Researcher: The target is the Rap1a immunity protein domain-containing protein from Bosea sp. 124: MSVFRANTIALYLPLYFLGALVIANDVSAQTLTAGVVMEKMEAGDRYTYVAGIVEGLAHARFVKDNKDTQGRACIYTWFYDDKATLPKIYAAFEKYPGTLPGAVVGALAATKCGV

The starting binder is a nanobody, numbered sequentially along its chain: QVQLVESGGGLVQAGGSLRLSCAVSGRITSRDSMGWFRQAPGKEREFVATILGRTGPELYADSVKGRFTISRDTAKNMVFLQMNSLKIEDTALYYCAVRKFFYGPGYRSESRYNYWGQGTQVTVSS

Modeller: None of these binders has been made or tested, so every structure and binding effect is a prediction.

Researcher: Binder Arg31 forms a salt bridge with target Glu55 and touches Tyr80, Leu52 rests on target Gly44 and Tyr47, and Arg54 pairs with target Asp81. Does the Arg31Lys, Leu52Tyr, Arg54Lys variant bind less or more avidly?

Modeller: More avidly, by prediction, so it becomes the template for further swaps. Lys31 keeps the old contacts and adds target Tyr76, Tyr52 keeps leucine's partners, and Lys54 loses the salt bridge. Binder Thr55 gains target Asp82, while binder Leu59 loosens. The added packing may outweigh the losses, but no single swap can be credited.

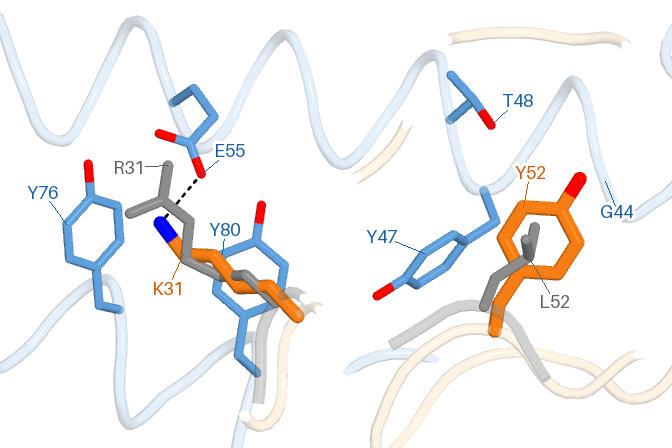
Arg31Lys and Leu52Tyr, old side chains gray and new orange, with target Gly44, Tyr47, Glu55 and Tyr76 in blue. Dashes in these pictures mark polar contacts in a single prediction; a bond that most other predictions lack is treated as absent in the text.

Researcher: Binder Thr55 hydrogen-bonds to the target's Phe79 backbone and nestles against Tyr80 through Lys83. Gly56 grazes target Tyr47 and Leu86, and Tyr107 grazes target Glu42. How would binding shift with Thr55Ser, Gly56Thr and Tyr107Phe?

Modeller: It is predicted to weaken greatly, so the template stays. No reliable bound arrangement emerges. Losing threonine's methyl group or glycine's flexibility could be responsible.

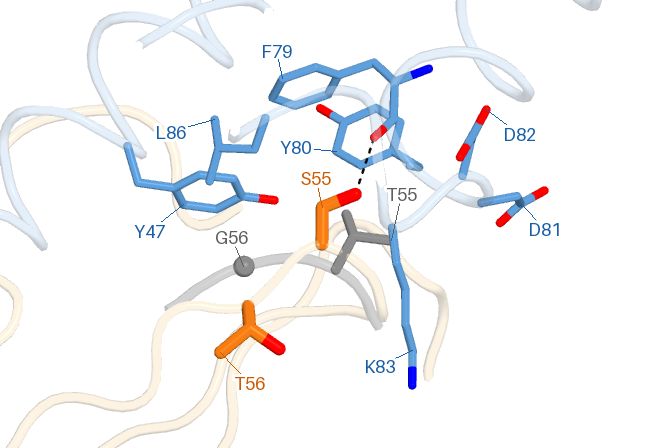
Thr55Ser and Gly56Thr with target Tyr47, Phe79 through Lys83, and Leu86.

Researcher: Binder Tyr52 lies against target Gly44 and Tyr47, while binder Phe102 has no steady partner. Rate Tyr52Asp, Gly56Ser and Phe102Leu for affinity.

Modeller: Strongly negative, by prediction. The binder's placement is uncertain, though a charged aspartate plausibly suits that packing site poorly.

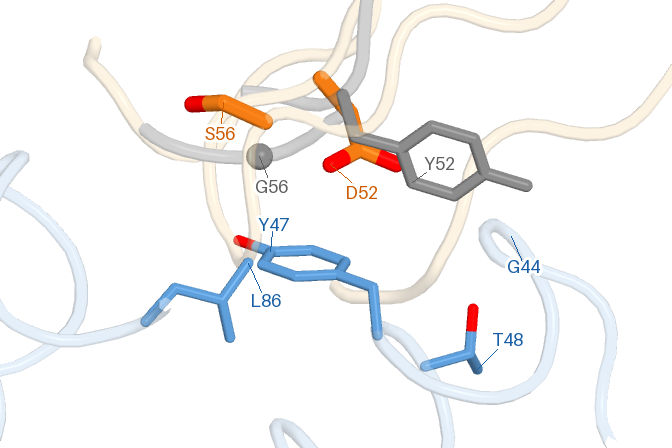
Tyr52Asp and Gly56Ser, laid onto the template's pose, with target Gly44, Tyr47 and Leu86.

Researcher: Binder Ser30 touches target Tyr80 and hydrogen-bonds to Asp81. Does the Ser30Arg, Tyr52Lys, Tyr107Val variant bind less or more avidly than the template?

Modeller: Far less avidly, as modelled. Arg30 and binder Lys54 both gain salt bridges to target Asp81, and Lys52 hydrogen-bonds to target Thr48 and the Gly44 backbone. However, binder Lys31 leaves target Tyr76, and binder Thr55 leaves target Asp82. The contacts don't readily explain so large a drop, though new polar bonds may not repay the cost of shedding water.

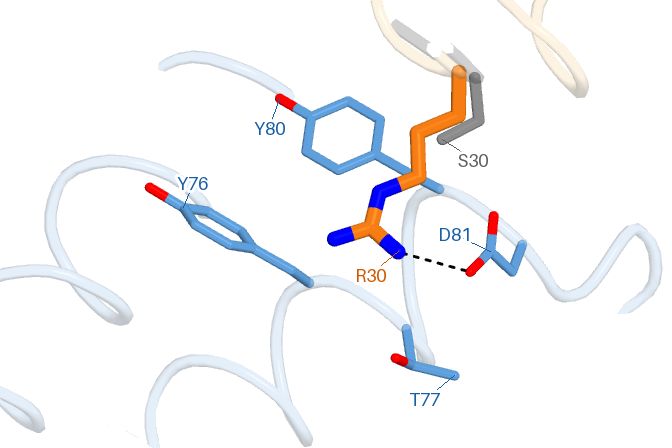
Ser30Arg with target Tyr76, Thr77, Tyr80 and Asp81.

Researcher: Binder Lys31 contacts target Glu55, Tyr76 and Tyr80, while Lys54 only brushes target Tyr80, Asp81 and Lys83. How would binding shift with Lys31Arg, Tyr52Ile and Lys54Gly?

Modeller: The prediction is much weaker binding. Arg31 loses target Tyr76, Ile52 loses target Gly44, and binder Thr55 loses target Asp82. Hydrogen bonds appear from the Gly54 backbone to target Lys83 and from binder Tyr103 to target Glu55. Glycine may leave the binder's loop too mobile.

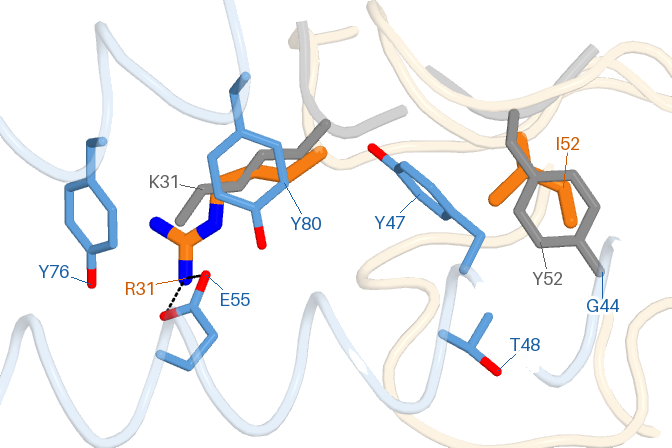
Lys31Arg and Tyr52Ile with target Gly44, Tyr47, Glu55, Tyr76 and Tyr80.

Researcher: Rate Tyr52Gln, Gly56Asp and Phe102Tyr. Of the old residues, only Tyr52 sits firmly on the target.

Modeller: Strongly negative for predicted affinity. There is no dependable pose to explain it, but losing the ring at 52 or crowding position 56 could contribute.

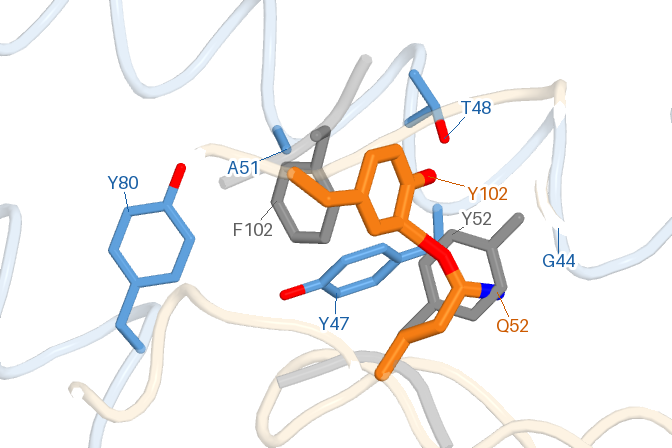
Phe102Tyr and Tyr52Gln, laid onto the template's pose, with target Gly44, Tyr47, Ala51 and Tyr80.

Researcher: Binder Pro57 leans on target Tyr47, and binder Phe101 on target Glu55. Does the Thr55Ser, Pro57Thr, Phe101Leu variant bind less or more avidly?

Modeller: Far less avidly, the prediction says, and its contacts are unresolved. Proline's ring may both stiffen the loop and offer a nonpolar face to the target's tyrosine.

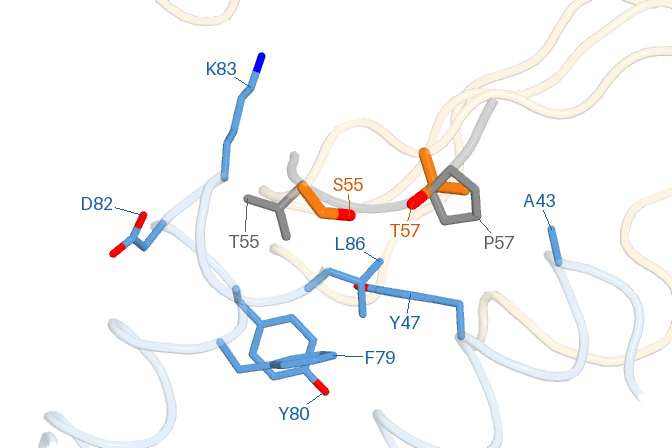
Thr55Ser and Pro57Thr, laid onto the template's pose, with target Ala43, Tyr47, Phe79 and Lys83.

Researcher: Binder Lys31 still pairs with target Glu55. How would binding shift with Lys31Asp, Gly56Val and Phe101Tyr?

Modeller: It is expected to weaken sharply. No trustworthy complex emerges, but Asp31 would put a negative charge near target Glu55, probably turning attraction into repulsion.

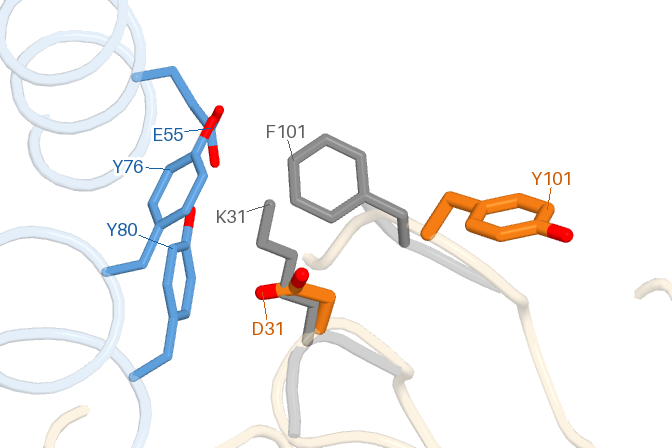
Lys31Asp and Phe101Tyr, laid onto the template's pose, with target Glu55, Tyr76 and Tyr80.

Researcher: Rate Tyr52Ile, Thr55Ser and Phe101Arg, where the old residues' target partners include Gly44, Tyr80 and Glu55, respectively.

Modeller: Strongly negative, as computed. Ser55 keeps the bond to target Phe79 and the contact with Lys83, but loses Tyr80 through Asp82, suggesting that threonine's methyl helps seat it. Ile52 touches only target Tyr47, and Arg101 finds no stable partner. New packing by binder Leu59 and Pro105 apparently cannot compensate.

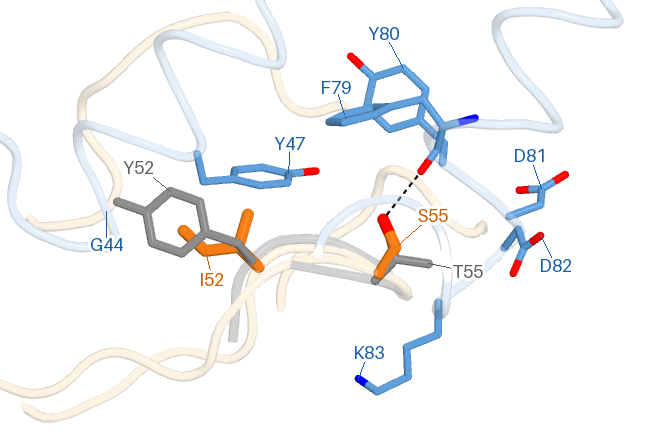
Thr55Ser and Tyr52Ile with target Gly44, Tyr47 and Phe79 through Lys83.

Researcher: Binder Ser30 bonds to target Asp81, and Leu59 skims target Ala43 and Gly44. Does the Ser30Asp, Tyr52Phe, Leu59Ile variant bind less or more avidly?

Modeller: Less avidly, by prediction. Phe52 keeps tyrosine's partners, Ile59 settles onto target Ala43 and Gly44, and binder Lys54 pairs with target Asp81. But Asp30 loses serine's hydrogen bond and sits near that same acid, so repulsion may outweigh the gains.

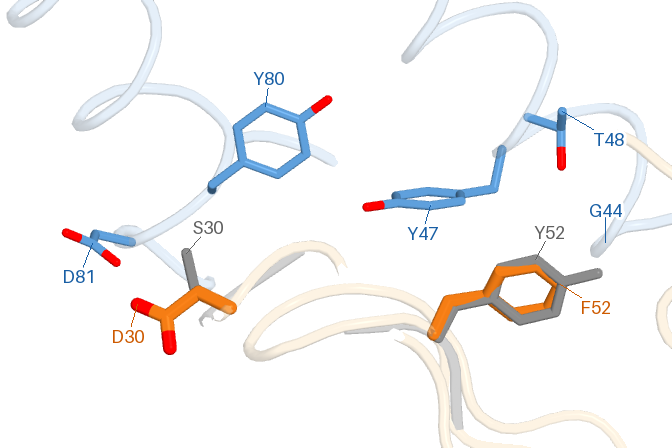
Tyr52Phe and Ser30Asp with target Gly44, Tyr47, Tyr80 and Asp81.

Researcher: Binder Thr55 holds the target's Phe79 backbone. How would binding shift with Lys31Arg, Tyr52Ile and Thr55Ile?

Modeller: Modelled binding falls steeply, leaving the binder's position unclear. Isoleucine is branched like threonine but lacks its hydroxyl, which could cost that hydrogen bond.

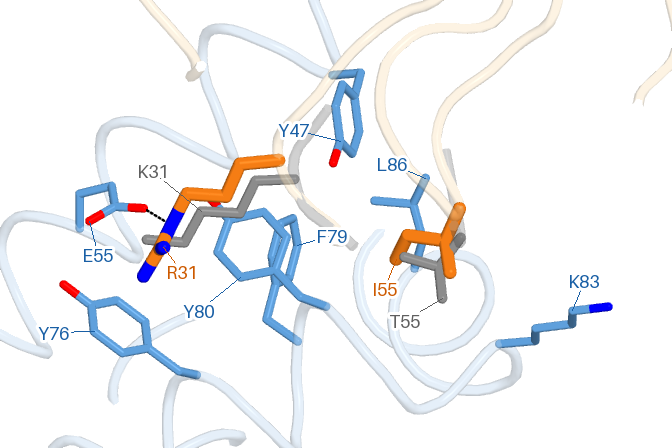
Thr55Ile and Lys31Arg with target Glu55, Phe79, Tyr80 and Lys83.

Researcher: Binder Pro105 just reaches target Asp45, and Gly56 target Tyr47 and Leu86. Rate Lys31Arg, Gly56Glu and Pro105Ser.

Modeller: Strongly negative in the prediction, with no reliable contacts to interpret. Position 56 may lack room for a side chain, or need a backbone bend that favors glycine.

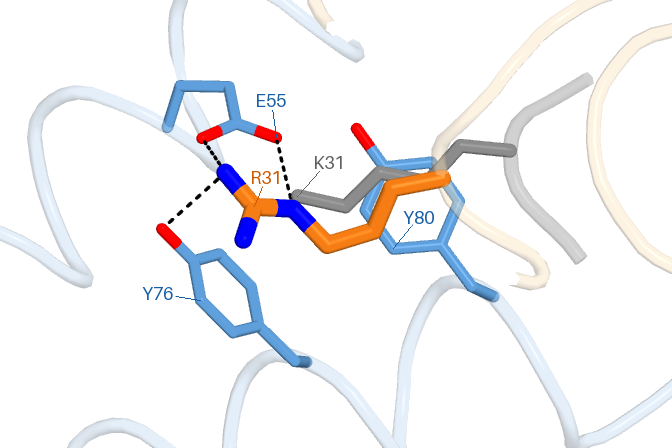
Lys31Arg with target Glu55, Tyr76 and Tyr80.

Researcher: Binder Lys31 pairs with target Glu55, Tyr52 covers target Gly44 and Tyr47, and binder Phe102 lacks a lasting contact. Does the Lys31Arg, Tyr52Ile, Phe102Arg variant bind less or more avidly?

Modeller: Far more avidly, by prediction, and it becomes the template. Arg31 touches target Tyr80 and pairs with Asp81 instead of Glu55, while Ile52 retains target Tyr47. Binder Lys54 now lies against target Asp81 and Lys83, hydrogen-bonding to the Asp81 backbone, and binder Ser30 lets go.

The same swaps at 31 and 52 fare badly alongside Lys54Gly or Thr55Ile, which points to Arg102, the retained Lys54 and Thr55, or both. Arg102 has no steady target partner, so its contacts cannot explain any benefit.

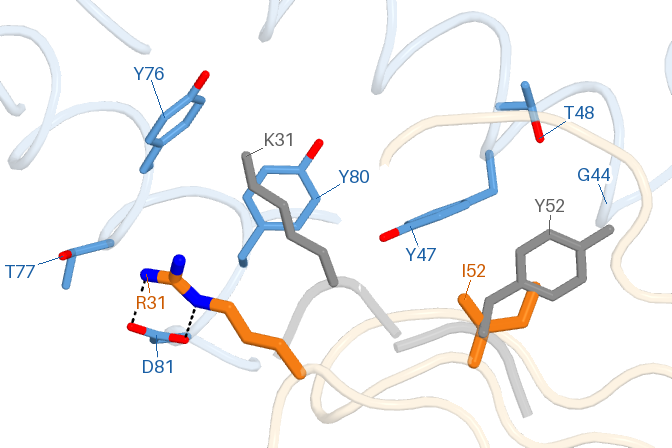
Lys31Arg and Tyr52Ile with target Gly44, Tyr47, Tyr80 and Asp81.

Researcher: Binder Arg31 and Phe101 now both touch target Tyr80, and binder Tyr103 spans target Thr48, Ala51, Gly52 and Glu55. How would binding shift with Arg31Pro, Phe101Tyr and Tyr103Trp?

Modeller: It is predicted to weaken greatly, so the template stays. The pose is uncertain, but proline cannot form the salt bridge, and tryptophan may be too bulky against the target helix.

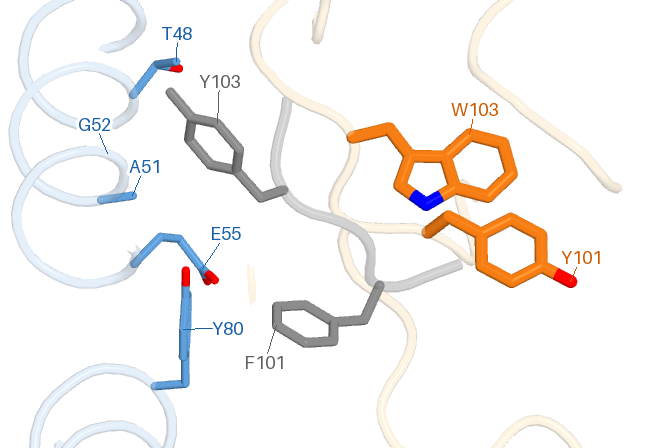
Tyr103Trp and Phe101Tyr, laid onto the template's pose, with target Thr48, Ala51, Glu55 and Tyr80.

Researcher: Binder Pro57 now meets target Ala43 and Tyr47, with Gly56 and Tyr103 placed as before. Rate Gly56Leu, Pro57Ala and Tyr103Met.

Modeller: Strongly negative for computed affinity, with no convincing pose. Removing the proline and tyrosine rings may cost packing, and leucine may distort the loop.

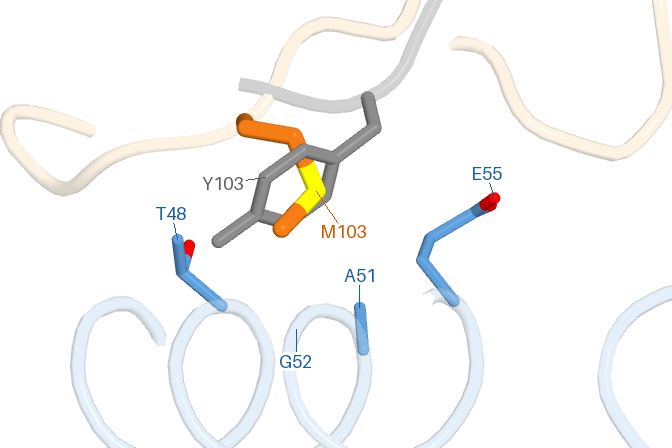
Tyr103Met with target Thr48, Ala51, Gly52 and Glu55.

Researcher: Which design is best overall?

Modeller: The Lys31Arg, Tyr52Ile, Phe102Arg variant, predicted to bind far better than the start, with a confidently modelled interface. Its net swaps are Leu52Ile, Arg54Lys and Phe102Arg: QVQLVESGGGLVQAGGSLRLSCAVSGRITSRDSMGWFRQAPGKEREFVATIIGKTGPELYADSVKGRFTISRDTAKNMVFLQMNSLKIEDTALYYCAVRKFRYGPGYRSESRYNYWGQGTQVTVSS

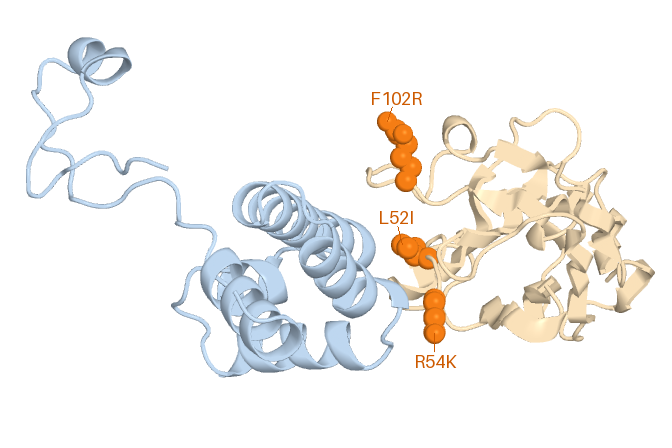
The final complex, target pale blue and binder pale orange, with side chains that differ from the start as orange spheres.

Researcher: What does this target want from a binder?

Modeller: Because the swaps come in groups, each preference is an inference. The predictions favor a positive side chain at binder position 31, within reach of target Glu55 or Asp81. They favor binder Lys54 and Thr55 where the target's helix runs into a loop, from Phe79 to Lys83, with threonine supplying both hydrogen bonding and packing.

Around target Ala43, Gly44 and Tyr47, they favor nonpolar or aromatic surfaces, supplied by binder Ile52, Pro57, Leu59 and Tyr107. The rings of binder Phe101 and Tyr103 cover target Tyr80 and the helix from Thr48 to Glu55, respectively. Binder Arg102 belongs to the best combination, though its role is unexplained.

The predictions disfavor variants with acids at binder positions 30 or 31, charged or strongly polar residues at 52, or replacements for Thr55 or Pro57. They also favor keeping Gly56: it hardly meets the target, yet every variant replacing it fares far worse.